# Fitting a nanobody to an ABM domain-containing protein

The nanobody covered a surface of its target, an ABM domain-containing protein, where β-strands, helices and loops met. The strands supplied small hydrophobic and aromatic side chains, while the helices added histidines, a tryptophan and several glutamates.

Target sequence: MNPQIVIALYKPHEGKDADLRALIDQHIPTLRKLELITDRPALLARSRNGTYVEIFEWRESGRAHEHPEVARIWEAMEQVADLPSLDSLEEASRAFPHFQPVR

Starting nanobody: EVQLVESGGGLVQAGDSLRLSCTASGRTSSILGTAWFRQAPGKEREFVSVISYYEGSTDYADSVRGRFSISADSAKNTVYLQMNSLKPEDTAVYYCAVRNGFITPGYLRPSYYDHWGQGTQVTVSS

A model of the two together, with the target as the first chain:
Amino acid sequence: MNPQIVIALYKPHEGKDADLRALIDQHIPTLRKLELITDRPALLARSRNGTYVEIFEWRESGRAHEHPEVARIWEAMEQVADLPSLDSLEEASRAFPHFQPVR
Amino acid sequence: EVQLVESGGGLVQAGDSLRLSCTASGRTSSILGTAWFRQAPGKEREFVSVISYYEGSTDYADSVRGRFSISADSAKNTVYLQMNSLKPEDTAVYYCAVRNGFITPGYLRPSYYDHWGQGTQVTVSS
């Protein structure tokens, strides 16, 4: 499959922002270590409602779902966050949306 | 609130092809992959194939690898199973299934999935 840029949204459950952030901080480094993503730098931003927006590019040959290290992070994220669609964000209805940079 | 509808089943001869469709509706925003299972008479549901939308990857049961192909059309909320070189042993009711969240190890098990379609019958005569 060709490389694909993904926009991943993580909305923390109430009181779980710090737990989610710790997992997000592990996510891209783990994917990069496992050579699952391209060298294109990832972006991390935050919407007004506290949803994290993570933008990165899968490597064509990546099979992230097969790696226990990735599964552990993803399963932990599910316990502390929802995975909403882009259109759930107020920003999605604006022509030139702005997001808060996280790092 | 998720509904899955399979279509495309039928009666065919060995060697024929069929394409199954699974269309999702309702609250689909947290669904990041779709699997196909099948159940022959007197047997438990068995894994056929899965597609993970998050990284765009696929997997197949050994019995169908090289003959079946799974694909997705996100614009239509539809996943397809192209079944080529059909054999009598492929006769079964085919179900699509989804869970909320990522596709992770465990996807081979029916209990992994939260929502199921009603199934579509595929019958392959010799």
């Amino acid at each position: 499959m060709n490389p694909q840029i993904v926009i991943a949204l993580y909305k923390p459950h109430e009181g779980k922002d710090a737990d989610l952030r710790a997992l997000i901080d592990q996510h891209i480094p783990t994917l990069r270590k496992l050579e699952l993503i391209t060298d294109r730098p990832a972006l991390l931003a935050r919407s007004r409602n506290g949803t994290y927006v993570e933008i990165f590019e899968w490597r064509e040959s990546g099979r992230a779902h097969e790696h226990p290290e990735v599964a552990r992070i993803w399963e932990a994220m599910e316990q502390v966050a929802d995975l909403p669609s882009l259109d759930s964000l107020e920003e999605a209805s604006r022509a030139f949306p702005h997001f808060q940079p996280v790092r | 609130e998720v509904q899955l509808v399979e279509s495309g089943g039928g009666l065919v001869q060995a060697g024929d092809s069929l394409r199954l469709s699974c269309t999702a509706s309702g609250r689909t925003s947290s669904i990041l992959g779709t699997a196909w299972f099948r159940q022959a008479p007197g047997k438990e549901r068995e894994f056929v194939s899965v597609i993970s939308y998050y990284e765009g990857s696929t997997d197949y049961a050994d019995s169908v690898r090289g003959r079946f192909s799974i694909s997705a059309d996100s614009a239509k909320n539809t996943v397809y199973l192209q079944m080529n070189s059909l054999k009598p042993e492929d006769t079964a009711v085919y179900y699509c299934a989804v869970r909320n969240g990522f596709i992770t190890p465990g996807y081979l098990r029916p209990s992994y999935y939260d929502h199921w379609g009603q199934g579509t019958q595929v019958t392959v005569s010799s």

All structures and binding effects were predicted by computation, and none was measured. Numbering runs sequentially along each chain and follows no antibody scheme. Each variant was built from and compared with the parent, the best design up to that point.

## The CDR loops and the edges of the site

The first substitution, N100H, replaced a CDR3 asparagine that only grazed the target's Glu78. Computed binding was about unchanged, and the parent was kept. The histidine could not be placed reliably, so its contacts were unknown.

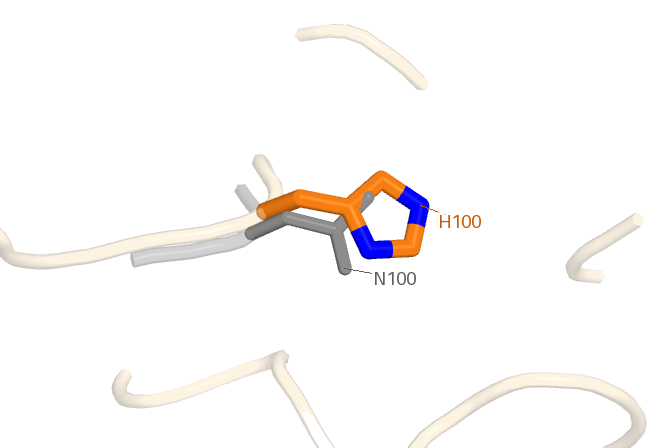
N100H, with no target residue near enough to draw; close-ups show the old side chain in gray, the new in orange and target residues in blue. Here and below, any dashes link polar atoms that lie close in one sampled model; the discussion ignores those that don't recur across predictions.

In CDR2, G56T added a side chain where glycine had brushed the target's Met1. The predicted effect was roughly neutral, and glycine stayed. Thr56 made only glancing contact with the target's Met1, Gln4 and Ser61, perhaps too little to matter.

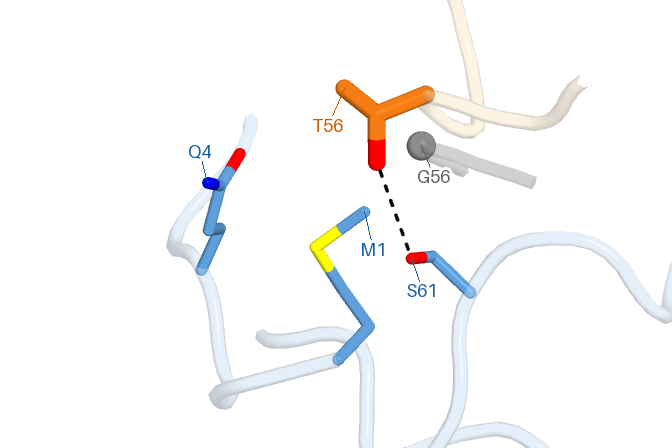
G56T beside the target's Met1, Gln4 and Ser61.

## CDR2 and the aromatic pocket

S30N and E55V came together. Ser30 in CDR1 had scarcely reached the target's Leu83, while Glu55 had lain against the target's Trp58, Ala64 and His65, hydrogen-bonding to that histidine's side chain and backbone. The pair was expected to enhance affinity, and this variant became the parent. Asn30 now hydrogen-bonded to the Leu83 backbone, and Val55 rested on the target's Trp58 and Trp74. Asparagine reaches farther than serine, and valine is easier to bury than a carboxylate, so either could have helped.

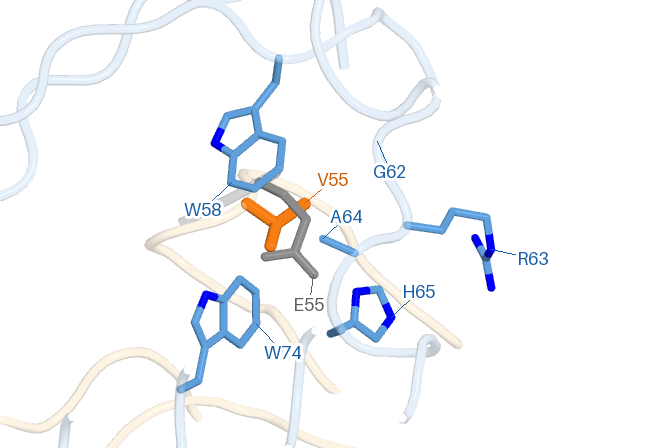
E55V among the target's Trp58, Ala64, His65 and Trp74.

Y54R replaced a tyrosine that sat in a pocket formed by the target's Val6, Ala8, Phe56, Trp58 and Trp74. Its hydroxyl had hydrogen-bonded to the target's Tyr10, and a backbone hydrogen bond had tied it to Trp58. Computed binding went down, and the substitution was dropped. No dependable structure emerged, but a charge probably suited this hydrophobic pocket poorly.

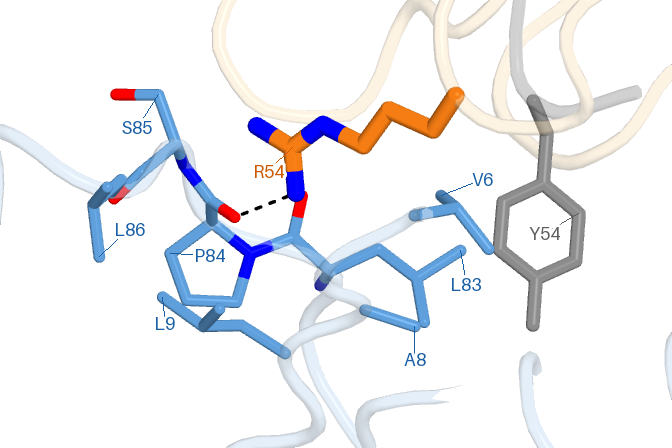
Y54R with the target's Val6, Ala8, Leu9 and Leu83 through Leu86.

Y54F removed just the hydroxyl, the group bonded to the target's Tyr10. The predicted effect was positive, and Phe54 was carried forward. It kept the pocket contacts and the backbone bond, while the binder's Thr58 gained a backbone hydrogen bond with the target's Arg63. The bond to Tyr10 may not have repaid the cost of stripping water from the hydroxyl.

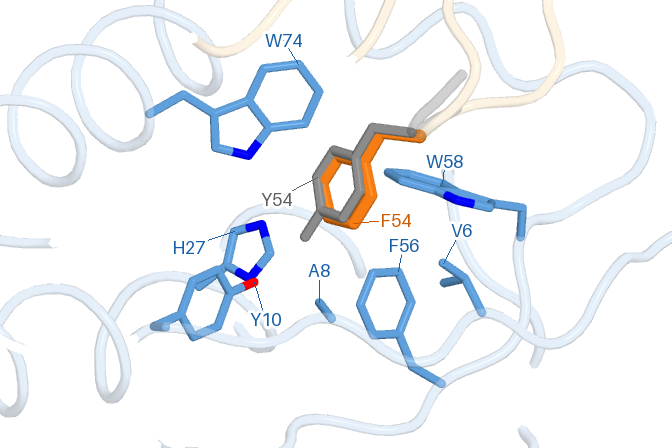
Y54F amid the target's Val6, Ala8, Tyr10, Phe56, Trp58 and Trp74.

## Around the pocket and its rim

G56N and G101Y replaced glycines in light contact with the target, the former at Met1 and the latter at Glu78 and Leu83. Computed binding fell sharply, so both glycines remained. The binding geometry was uncertain; the side chains may have crowded the interface or disturbed loop conformations that glycine permits.

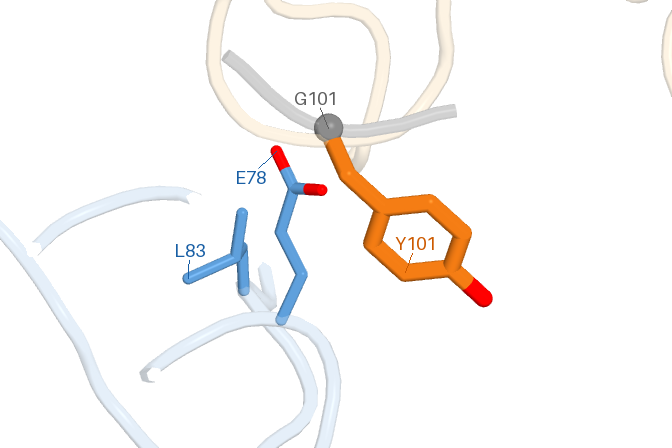
G101Y, overlaid on the parent's pose, near the target's Glu78 and Leu83.

N30H was paired with T104R. Asn30 had bonded to the target's Leu83 backbone, and Thr104 in CDR3 had touched the target's Ala71 and hydrogen-bonded to its Glu75. The predicted effect was strongly negative, and neither was kept. Arg104 formed salt bridges with the target's Glu75 and Glu78, but His30 lost the backbone bond and the binder's Leu32 came off Leu83. Exposed salt bridges may have been poor compensation for a loosened CDR1.

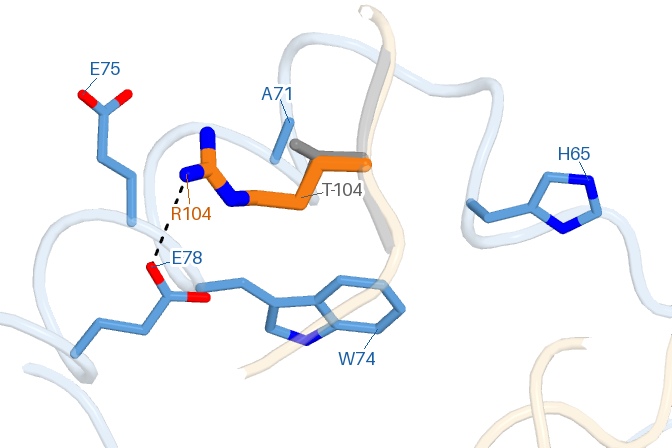
T104R facing the target's Ala71, Trp74, Glu75 and Glu78.

The next variant combined V55E, at a valine resting on the target's Trp58, with G106E, at a CDR3 glycine without lasting contacts. It was expected to reduce affinity greatly and was discarded. Glu55 recovered its hydrogen bonds to the target's His65, while Glu106 found no partner. Burying one carboxylate, or bringing the other toward an acidic helix, could have been costly.

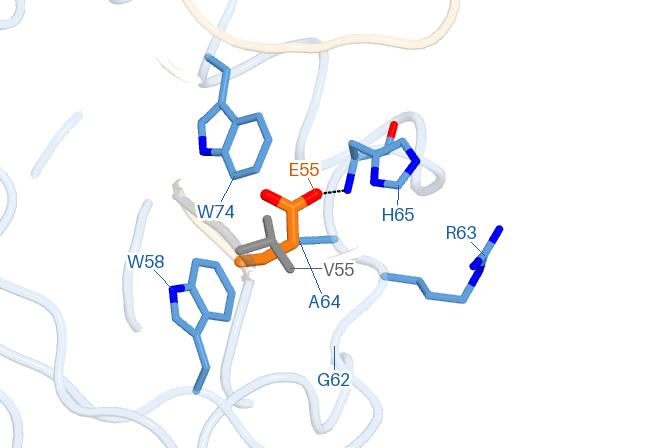
V55E next to the target's Trp58, Ala64, His65 and Trp74.

N30Y and G101W put aromatic rings in place of the asparagine bonded to the target's Leu83 and the glycine skimming its Glu78 and Leu83. Computed binding dropped steeply, and the parent stood. The complex could not be modelled with confidence. Both variants with a large ring at position 101 had fared badly, suggesting limited room, although neither isolated that substitution.

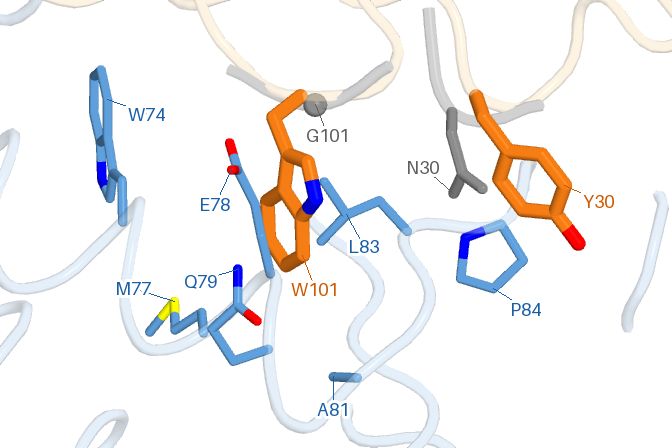
G101W and N30Y, overlaid on the parent's pose, with the target's Trp74, Met77, Glu78, Leu83 and Pro84.

F54Y returned the hydroxyl to the pocket ring, while P105S replaced a proline lying against the target's Glu66. Together they had a large negative predicted effect and were set aside. Tyr54 regained its bond to the target's Tyr10 but lost contact with Phe56, and Ser105 merely grazed the target's His65. Losing proline's rigidity may have compounded the hydroxyl's cost.

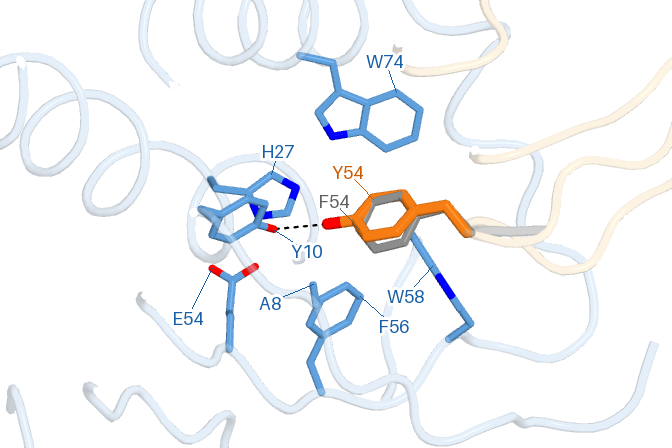
F54Y with the target's Tyr10, Phe56, Trp58 and Trp74.

## CDR3, CDR1 and the acidic helix

G106R placed arginine at a position with no stable contact. Predicted binding went down, and the parent was retained. Arg106 only brushed the target's Glu75, perhaps gaining too little to offset the loss of a flexible glycine.

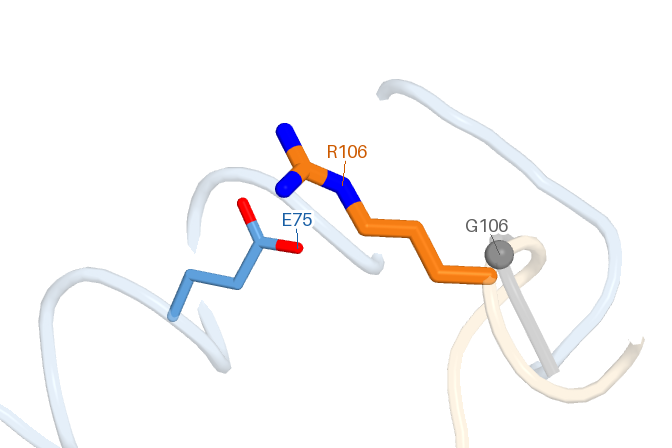
G106R near the target's Glu75.

P105W exchanged the proline on the target's Glu66 for tryptophan. This was expected to reduce affinity, so proline stayed. Trp105 settled against the target's Pro68, and some packing appeared elsewhere, but the binder's Ser57, Thr58 and Thr104 lost their hydrogen bonds to the target's His65, Arg63 and Glu75, respectively. The bulky ring probably shifted how the binder sat.

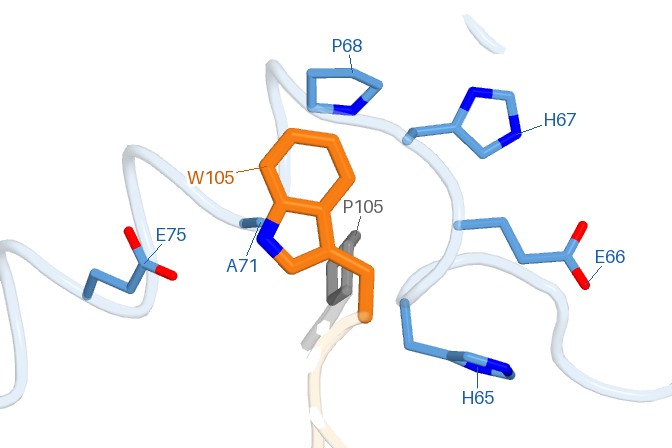
P105W alongside the target's His65, Glu66, Pro68 and Glu75.

N30S and F54Y restored starting residues in place of the asparagine bonded to the target's Leu83 and the phenylalanine in the pocket. Computed binding went far down, and neither reversion was adopted. Tyr54 again bonded to the target's Tyr10, but Ser30 hardly reached Leu83, and the binder's Leu32 and Pro105 lost their packing. The drop exceeded the earlier gain from Y54F alone, suggesting that Asn30 also mattered.

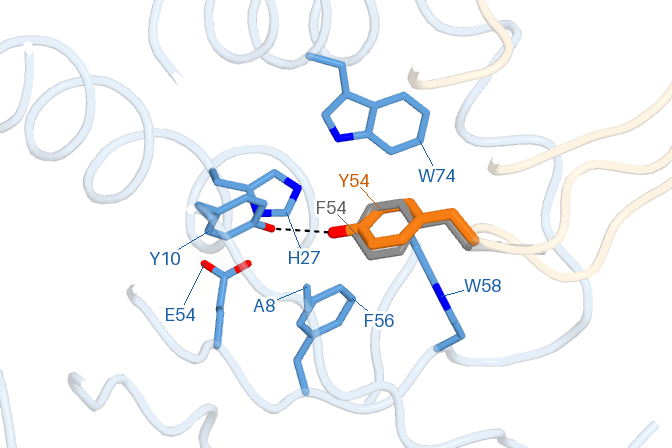
F54Y surrounded by the target's Ala8, Tyr10, His27, Phe56, Trp58 and Trp74.

G106R and Y113F changed CDR3 residues that both lacked persistent target contacts. The predicted effect was positive, and the pair entered the parent. Arg106 now formed a salt bridge with the target's Glu75, which the binder's Tyr107 also contacted. Asn30 switched its hydrogen bond to the target's Ser85, while the binder's Thr58 lost its bond to Arg63 and Phe102 its packing against Glu78. Since G106R alone had been unfavorable, Phe113 apparently made the difference, perhaps by repositioning CDR3, although it made no steady contact itself.

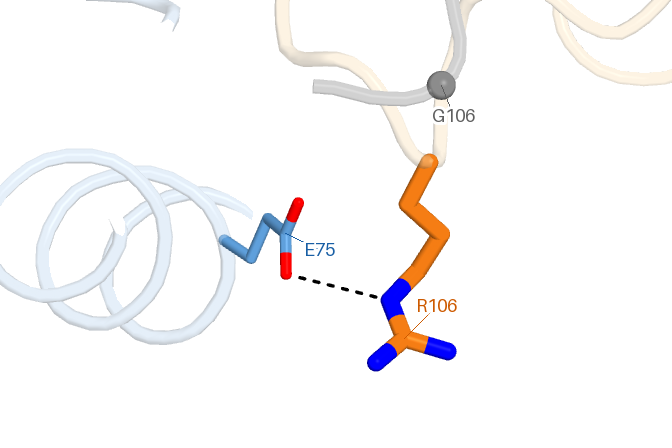
G106R and the target's Glu75.

T104K replaced the threonine that lay against the target's Ala71 and Glu75 and hydrogen-bonded to the latter. Affinity was expected to fall substantially, and threonine was kept. Lys104 formed a salt bridge with Glu75, but the binder's Arg106 and Tyr107 no longer packed there, and Asn30 lost its bond to the target's Ser85. As with arginine earlier, a long cation here may have unsettled other contacts.

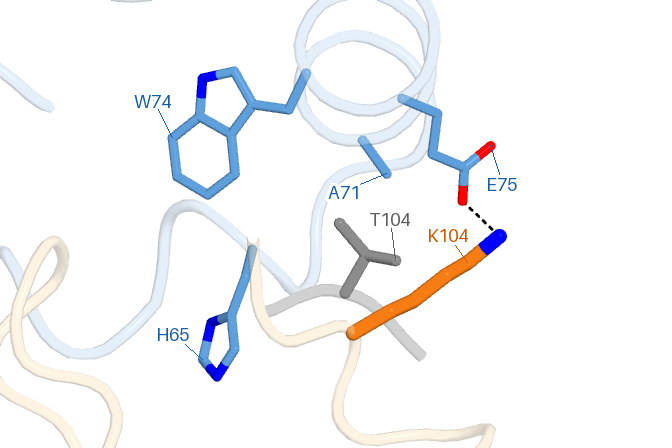
T104K opposite the target's His65, Ala71, Trp74 and Glu75.

L32G removed a CDR1 side chain that had leaned on the target's Leu83. Computed binding went up, and the substitution was kept. Gly32 made no lasting contact, while the binder's Phe102 regained its packing against the target's Glu78. The contacts explained this only partly; glycine may have let the loops settle with less strain.

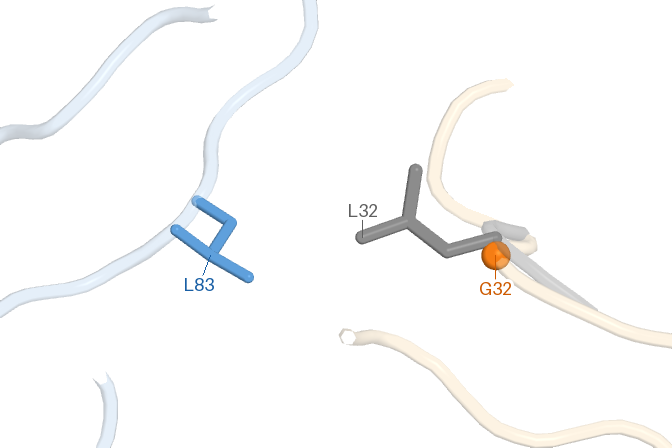
L32G beside the target's Leu83.

## The whole interface

The best design carried S30N, L32G, Y54F, E55V, G106R and Y113F. Its predicted binding was far better than the starting nanobody's, and its interface was modelled with confidence.

Final nanobody: EVQLVESGGGLVQAGDSLRLSCTASGRTSNIGGTAWFRQAPGKEREFVSVISYFVGSTDYADSVRGRFSISADSAKNTVYLQMNSLKPEDTAVYYCAVRNGFITPRYLRPSYFDHWGQGTQVTVSS

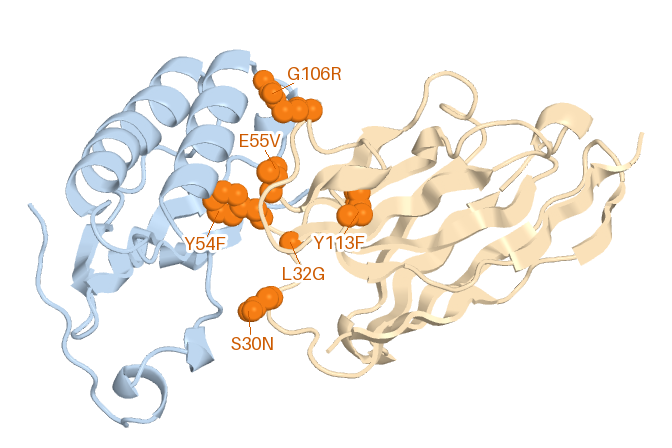
The final complex, with the target pale blue, the binder pale orange and side chains that differ from the start as orange spheres.

The predictions favored a hydrophobic center: phenylalanine at binder position 54 in the aromatic pocket, with Val55 against the target's Trp58 and Trp74. The binder's Phe102, never varied, covered the target's Trp74, Met77, Glu78 and Leu83.

Around that center they favored compact hydrogen-bonding residues, with Asn30 reaching the target's Ser85 and Thr104 its Glu75, along with glycine at 32 and proline at 105. Arg106 paired with Glu75 but was favored only alongside Phe113. The binder's Ser57, Asp59 and Arg99, all untested, made polar contacts with the target's His65, Arg63 and Glu78, respectively.

The predictions argued against arginine or tyrosine at 54, lysine at 104 and tryptophan at 105. On the weaker evidence of paired substitutions, they also disfavored rings at 30 and 101, glutamate at 55 and 106, and arginine at 104. Added hydrogen bonds and salt bridges tended not to be favored when they buried a polar group or came at the expense of other contacts.